# Mutating a minibinder against a gammaproteobacterial lysozyme

Target lysozyme: MQISEKGLAKLKGYEGCSLTSYRCPAGVWTIGYGHTLGVKPGDAITEQQAEQFLLDDLAPVYITIEHNVKVKLTQGQFDALCSFIFNCGAGAFVRSTLLKKLNAGDYNGAANEFMRWNMAGGRILPGLDARRASEKTMFLS

Starting 85-residue minibinder: DDEGHYLTDRQLGQFYRKLMKIFDAKSKDSLKELAKLMKDYGRPDEDEPYLKEFEKLFKNPNSTREEVQELYLEYAKVLKERYSQ

Modelled complex:
């Protein structure tokens, strides 16, 4: 199973894109929708290349879903999980109550768990809150 | 309750990419969009000095992407330290 065109468009909107390379705070050269492998200072790419990097970087996300989710997923559920895992990380997903509820067949409970991933430093971050709400809507679609 | 209590490097990258898109657009709405972006990821009550510095860069037509990136890297250290707990 792979991300739909609609899911990919949403993910691109959440992530934002840089067509020129930049250094993240950790010193890693980064481009596109957050791609790092092989990125050098002064690199410039097209939107088409940025999309291909994003699709390549989603392959491990698909593997994470395949190996850990024990229930059937709709396309909307799959797309939402792709966006969540891409943003929050595979380790966080694997340990999450979201995954536990999902594997218990509690799809509505799993949908509600998205909203727990909207905080940092003990405060809700409005940017994360908005993204989680959009992902929950996608999951329920 | 330990899920989603810190800001990941990917989430900081989102901030940067949106920041630079606003800067590059140089639209009449850029200062409003900047303020919203800072509200979405920062603490408006604590981070006003950084907002003011970004506004200075955005208002100056001679500001470079490198100047904005330098300020971003300084602010990102604050965010990372604040939200790593």
């Amino acid at each position: 199973m792979q991300i739909s065109e609609k899911g990919l468009a949403k993910l691109k909107g959440y992530e934002g894109c840089s067509l020129t390379s930049y250094r993240c705070p950790a010193g890693v050269w980064t481009i596109g929708y957050g791609h790092t492998l092989g990125v050098k200072p002064g690199d410039a790419i097209t939107e088409q290349q940025a999309e291909q990097f994003l699709l390549d970087d989603l392959a491990p996300v698909y593997i994470t879903i395949e190996h850990n989710v024990k229930v059937k997923l709709t396309q909307g559920q799959f797309d939402a999980l792709c966006s969540f895992i891409f943003n929050c990380g595979a380790g966080a997903f694997v340990r999450s109550t979201l995954l536990k509820k999902l594997n218990a067949g509690d799809y509505n409970g799993a949908a509600n768990e998205f909203m727990r991933w909207n905080m940092a430093g003990g405060r809700i971050l409005p940017g994360l809150d908005a993204r989680r709400a959009s992902e929950k809507t996608m999951f329920l679609s | 309750d330990d899920e989603g209590h810190y800001l990941t490097d990917r989430q900081l990258g989102q901030f940067y990419r949106k920041l630079m898109k606003i800067f590059d657009a140089k639209s009449k709405d850029s200062l409003k969009e900047l303020a919203k972006l800072m509200k979405d990821y920062g603490r408006p009550d604590e981070d006003e000095p950084y907002l003011k510095e970004f506004e200075k860069l955005f208002k100056n037509p001679n500001s470079t992407r490198e100047e904005v990136q330098e300020l971003y890297l300084e602010y990102a250290k604050v965010l990372k330290e604040r939200y790593s707990q």

The binder's first helix lay against target E15, Y22, Y33 and N87, and its fourth helix covered target P25. Its loops and second helix reached the target stretch from R116 to L128.

All structures and binding effects here were computed, not observed. Each candidate was compared with its parent, the best design up to that point, and every mutation was in the binder.

## E46R+A76V

Loop residue E46 formed a salt bridge with target R123, and A76 in helix 4 rested on target P25. Predicted binding was unchanged, so the parent stayed. V76 still met P25, while R46 had no stable partner. The salt bridge looked dispensable, though the paired mutations could have offset each other.

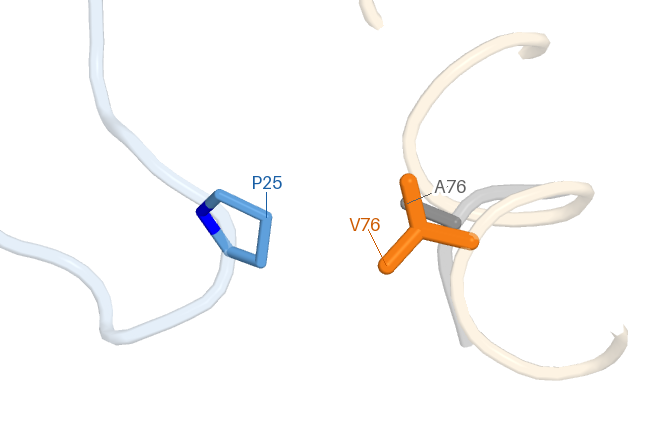
A76V beside target P25, with the old side chain gray, the new one orange and target residues blue. Here and below, any dashes link polar atoms that lie close in one sampled model; only those that persist from model to model count as bonds in the text.

## Q14A

In helix 1, Q14 packed against target E15 and hydrogen-bonded to target N87 and R131. The candidate scored above the parent and replaced it. Alanine kept only the E15 contact. The spot was probably tight enough that fitting a long polar side chain cost more than its hydrogen bonds returned.

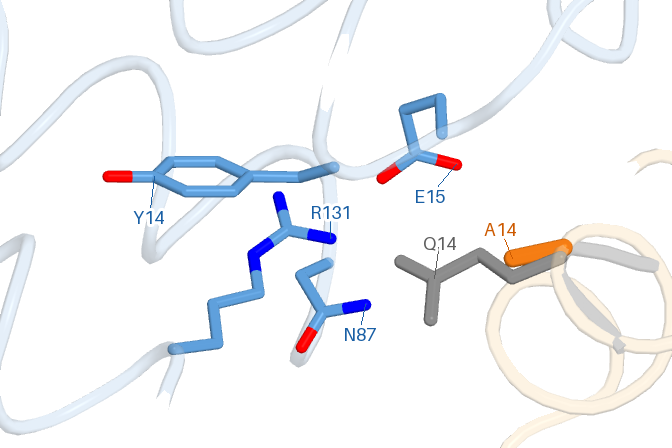
Q14A with target Y14, E15, N87 and R131.

## E46D

This shortened the acid that paired with target R123. It made no difference to predicted binding and was dropped. D46 held no lasting contact, again suggesting that this salt bridge contributed little.

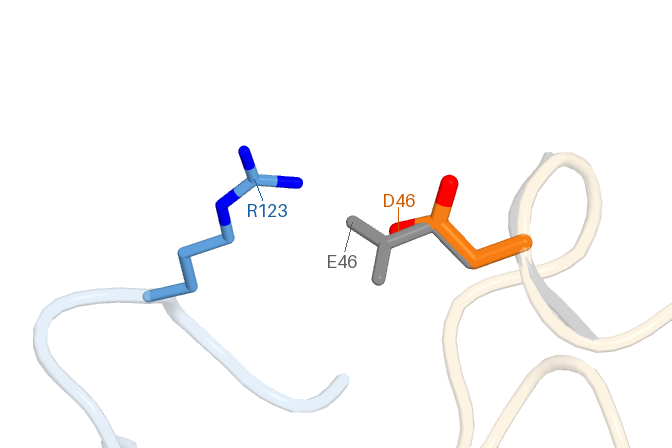
E46D and target R123.

## Y16Q

Y16 in helix 1 lay against target Y22. Glutamine was predicted to strengthen binding and was carried forward. It still packed on Y22 and added a hydrogen bond to the target R23 backbone, a plausible source of the gain, since a flexible amide can reach groups that a rigid ring cannot. Elsewhere, new contacts included binder E3 with target T97 and binder Y41 with target G127.

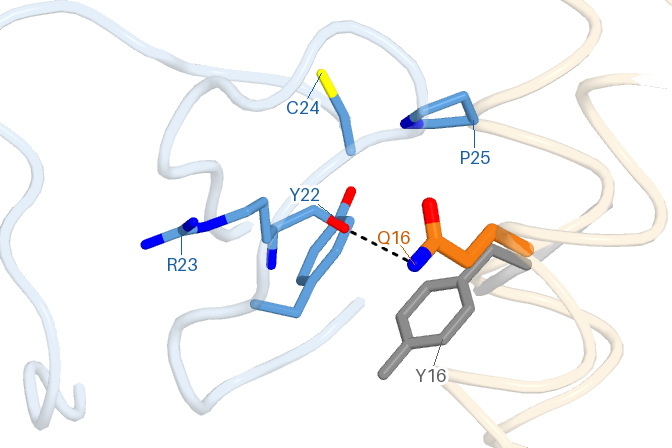
Y16Q with target Y22, R23, C24 and P25.

## D45S

In the parent, loop residue D45 also formed a salt bridge with target R123. The candidate scored level with the parent and was not kept. Serine lost that contact, and binder D1 took over from E3 at target T97. Solvent-exposed ion pairs often add little because water competes for both charges, which may have applied here.

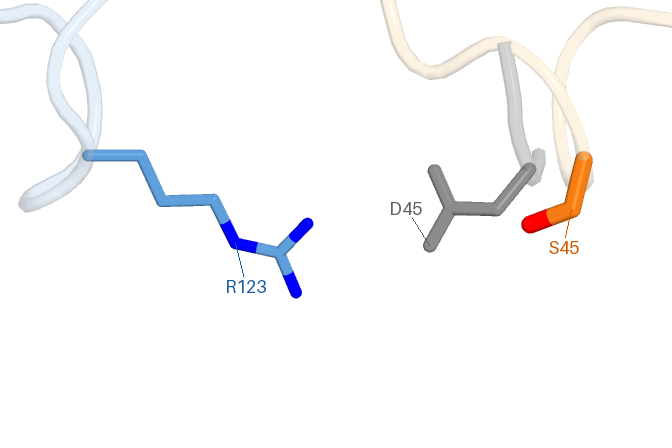
D45S and target R123.

## Q11D+D45P

Q11 in helix 1 hydrogen-bonded to target N87 and packed against it and target L128, while D45 paired with target R123. Predicted binding held steady, and the parent stood. D11 kept the hydrogen bond without the packing, and P45 had no regular contact. Neither lost interaction appeared essential.

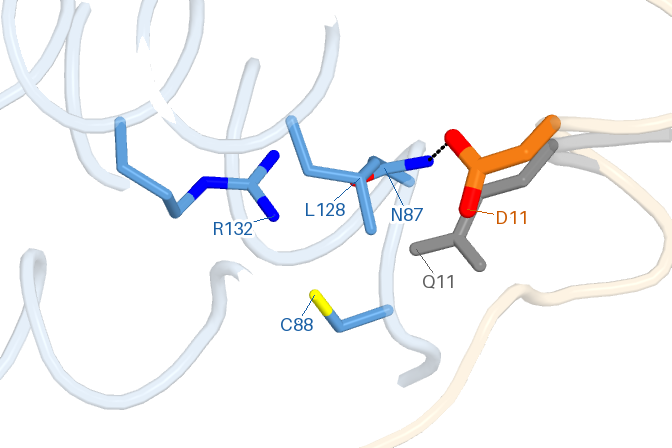
Q11D with target N87, C88, L128 and R132.

## R43E

Loop residue R43 hydrogen-bonded to the target G121 backbone and lay against target R123 despite their like charges. Reversing the charge left predicted binding unchanged, so it was not adopted. E43 gained a salt bridge with R123, but the G121 bond and binder D45's salt bridge disappeared. The result looked like an exchange of partners with no net gain.

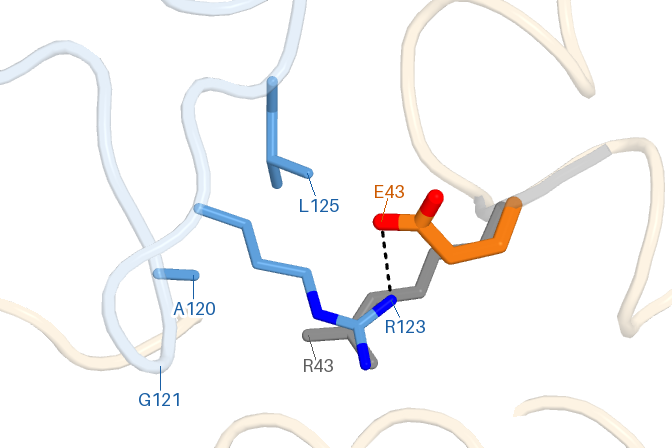
R43E with target A120, G121, R123 and L125.

## R17K

R17 in helix 1 hydrogen-bonded to target Y22 and the backbones of target E15, G16 and Y33. It also formed a salt bridge with E15 and packed among G16, C17, Y22 and Y33. Lysine was predicted to weaken binding and was rejected. The backbone bonds survived, but the salt bridge, the Y22 hydrogen bond and the Y33 packing did not. Arginine's broad, flat guanidinium group probably served these partners together in a way lysine's amine could not.

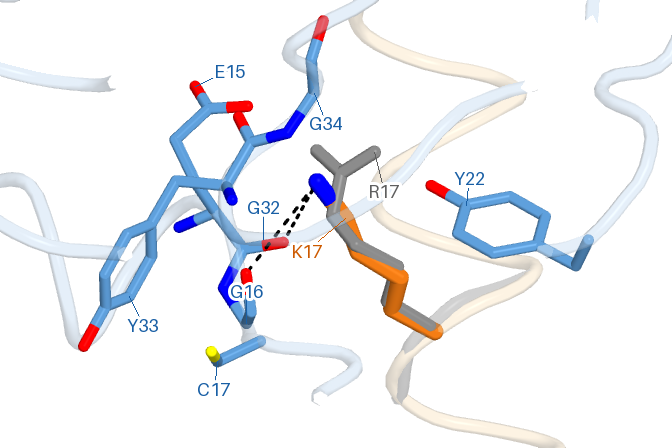
R17K with target E15, G16, C17, Y22, G32, Y33 and G34.

## R10M

R10, also in helix 1, packed against target E15, F86 and N87 and hydrogen-bonded to the backbones of target Y33, G34 and F86. The candidate scored about the same as the parent, which stayed. Methionine lost the hydrogen bonds but still touched E15 and F86. A long side chain filling the space may have been enough here.

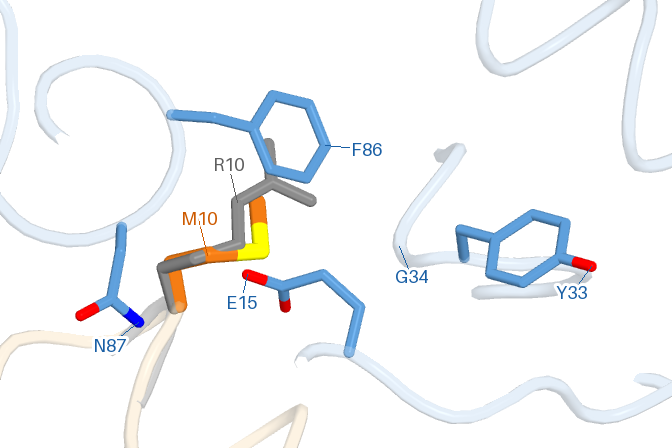
R10M with target E15, Y33, G34, F86 and N87.

## H5D+Q69N

H5 in the N-terminal loop made a backbone-to-backbone hydrogen bond with target G121, and Q69 in helix 4 only grazed target Y22. Predicted binding improved, making this the new parent. D5 packed on target A120 and hydrogen-bonded to the G121 and G122 backbones, while N69 bonded to the target R23 backbone. Binder M20, R65 and K80 also gained contacts, with target Y22, S18 and P25 respectively. Short polar side chains seemed to suit the exposed backbone, but neither mutation was tested alone, so the credit could not be divided.

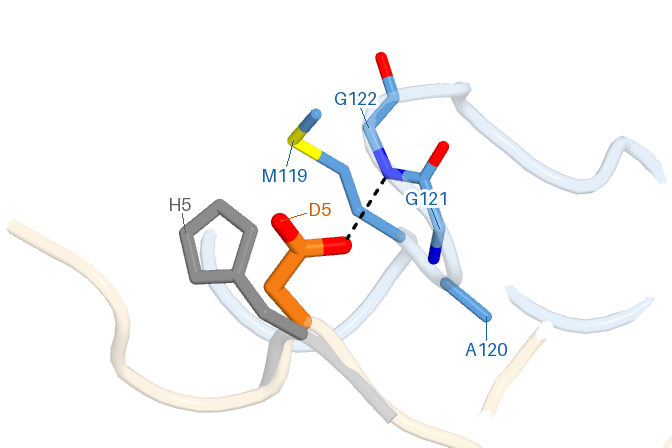
H5D with target M119, A120, G121 and G122.

## D1N

The binder's first residue formed a salt bridge with target R116. Removing its charge had no clear effect on predicted binding, and D1 was retained. N1 found no stable partner. Chain ends tend to be mobile, so this ion pair may never have been much of an anchor.

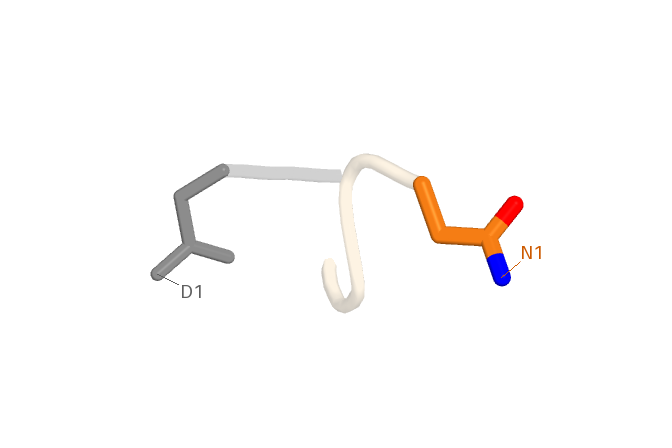
D1N, with the old binder laid onto the new pose and no target residue close enough to draw.

## K39I

K39 in helix 2 only brushed target P126. The candidate scored on a par with the parent and was set aside. Isoleucine made equally marginal contact, so its hydrophobic surface probably had little to bury against.

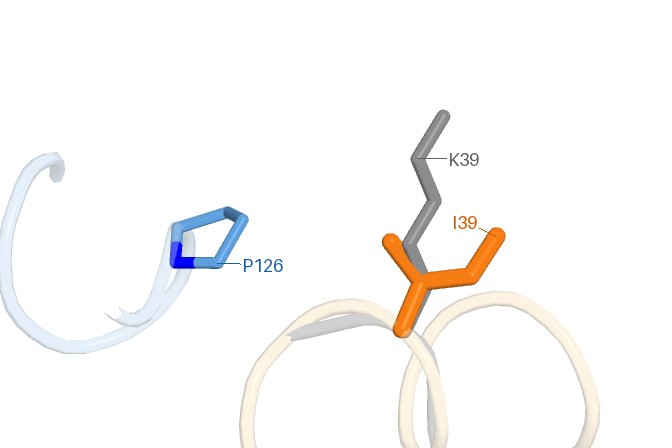
K39I and target P126.

## L12A+Q16E

In helix 1, L12 lightly touched target P25, while Q16 packed on target Y22 and bonded to the target R23 backbone. Predicted binding was reduced, and both were discarded. A12 lost its contact, E16 kept only the packing, and binder M20 came away from Y22. Glutamate cannot normally donate a hydrogen bond to a backbone carbonyl, which could explain the drop, although trimming L12 may also have contributed.

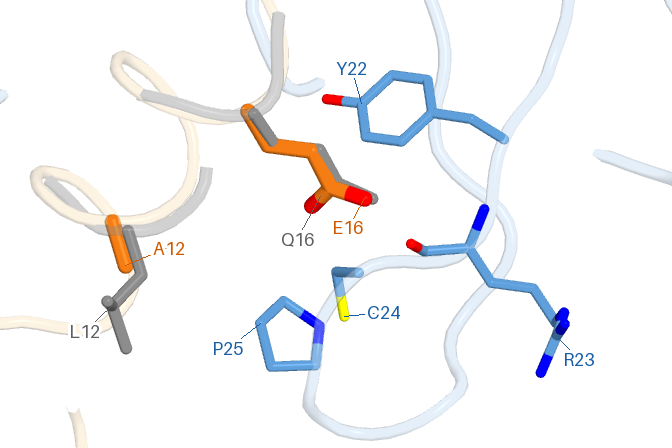
Q16E and L12A with target Y22, R23, C24 and P25.

## A14K

A14 sat against target E15. Lysine was predicted to diminish binding sharply, so alanine stayed. K14 packed on target Y14 and E15 but brought its positive charge close to target R131, and binder N69 lost its bond to target R23. Crowding and repulsion were the likely causes, consistent with alanine having outscored glutamine.

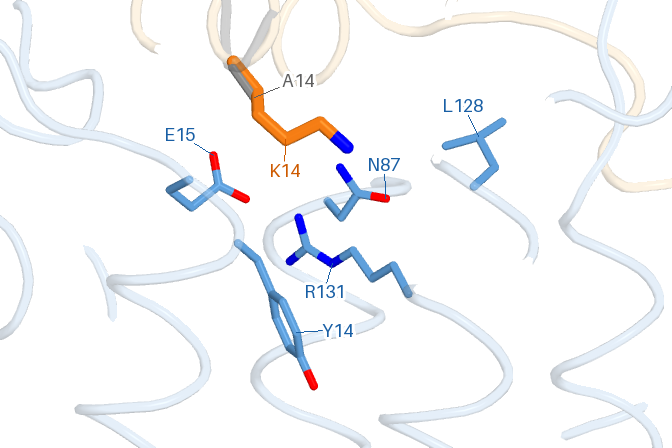
A14K with target Y14, E15, N87, L128 and R131.

## Q11D+K32E

Q11 contacted target N87 and L128, whereas K32 in helix 2 had no consistent target partner. Predicted binding stayed where it was, as did the parent. D11 again kept just the N87 hydrogen bond, and E32 remained unengaged, probably too far away for its charge to matter.

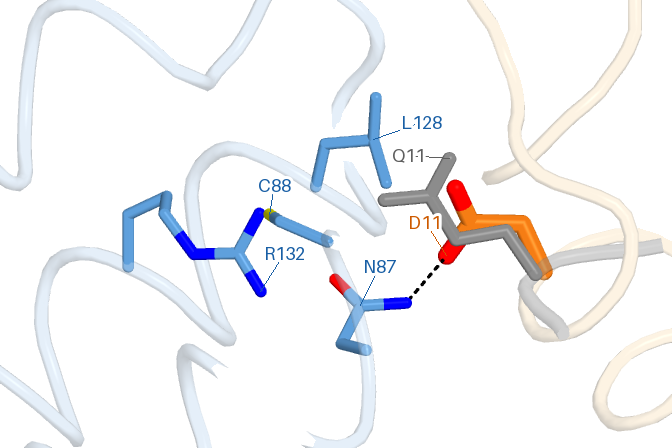
Q11D with target N87, C88, L128 and R132.

## Q11D+K21R

The same mutation at Q11, beside target N87 and L128, was combined with one at K21, a helix 1 residue without a stable target contact. The pair scored alongside the parent and was not carried forward. D11 bonded to N87, and R21 gained nothing. As before, binder T8 lost its packing on target C88 without an apparent penalty.

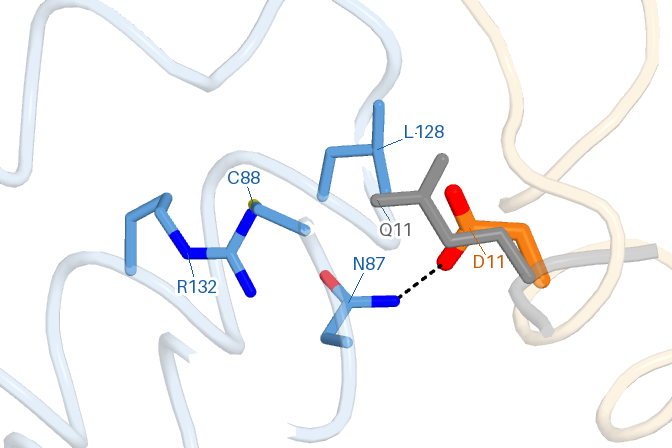
Q11D shown with target N87, C88, L128 and R132.

## Q16N+D45G

Q16 contacted target Y22 and the R23 backbone, and D45 paired with target R123. This candidate scored far below the parent and was rejected. N16 still touched Y22 but missed the backbone bond, G45 had no lasting contact, and binder M20 again left Y22. Since serine and proline had been tolerated at position 45, the shorter reach of asparagine was the likelier cause, though glycine could also have loosened the loop.

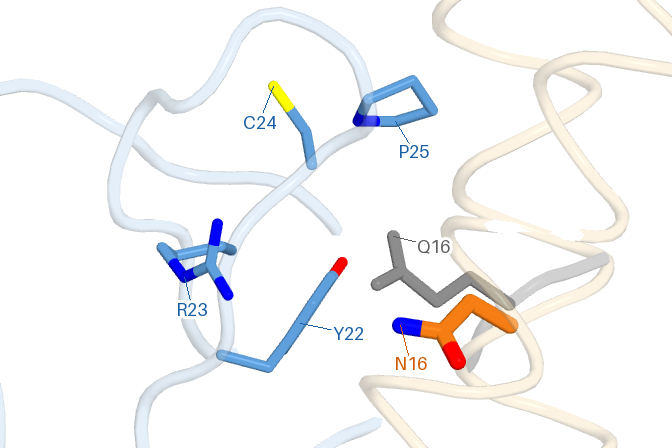
Q16N with target Y22, R23, C24 and P25.

## K21R

K21, which held no steady contact with the target, was now mutated alone. Predicted binding was unchanged, and lysine stayed. Arginine found no partner either, as expected for a position outside the interface.

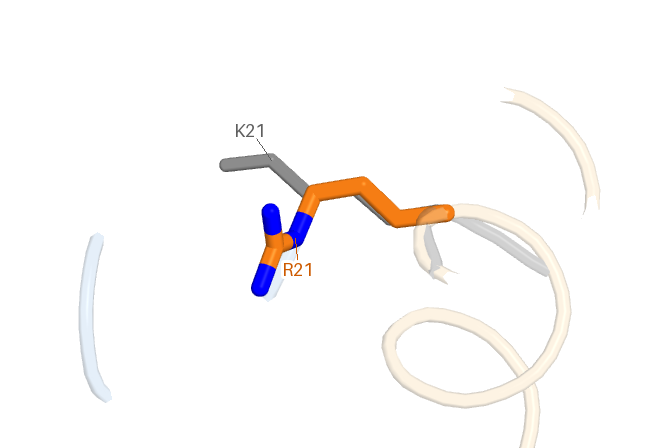
K21R, with no target residue close enough to draw.

## R65K

R65 in helix 4 hydrogen-bonded to target S18 and T20. The candidate roughly matched the parent's score and did not replace it. Lysine kept both bonds, suggesting that either long donor could serve these small polar residues.

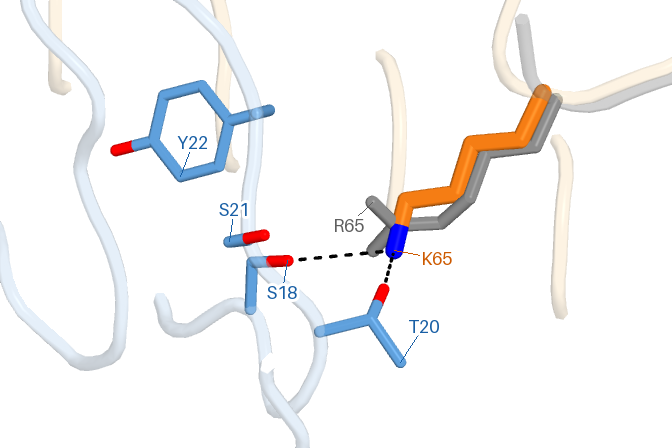
R65K with target S18, T20, S21 and Y22.

## The final design

The best design carried H5D+Q14A+Y16Q+Q69N. It scored far above the starting binder, and its interface was predicted with confidence.

Final sequence: DDEGDYLTDRQLGAFQRKLMKIFDAKSKDSLKELAKLMKDYGRPDEDEPYLKEFEKLFKNPNSTREEVNELYLEYAKVLKERYSQ

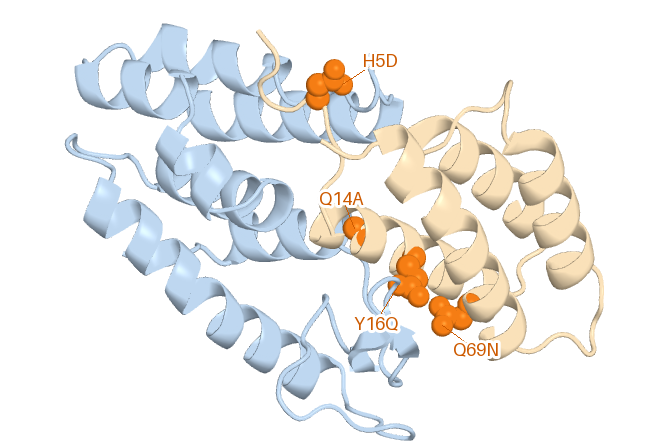
The final complex, with the target pale blue, the binder pale orange and side chains that differ from the start as orange spheres.

## What this target wants from a binder

The predictions put the most sensitive positions in binder helix 1. They favored a small residue at 14, beside target E15 and R131, and arginine at 17, among target E15, Y22 and Y33. At 16 they favored glutamine, apparently for an amide long enough to reach the target R23 backbone while packing on Y22. Aspartate at 5 and asparagine at 69 were favored as a pair, bonding to the target backbone at G121 and G122 and at R23, respectively.

The binder's salt bridges to target R116 and R123 could each be given up without a predicted loss, and positions 10, 11 and 65 tolerated the substitutions tried. Mutations at 21, 32 and 39, which made little or no contact, brought no predicted gain.

The predictions argued against a long, positive side chain at binder position 14 and against lysine at 17. Glutamate and asparagine at 16 also looked worth avoiding, though each was tested only alongside another mutation.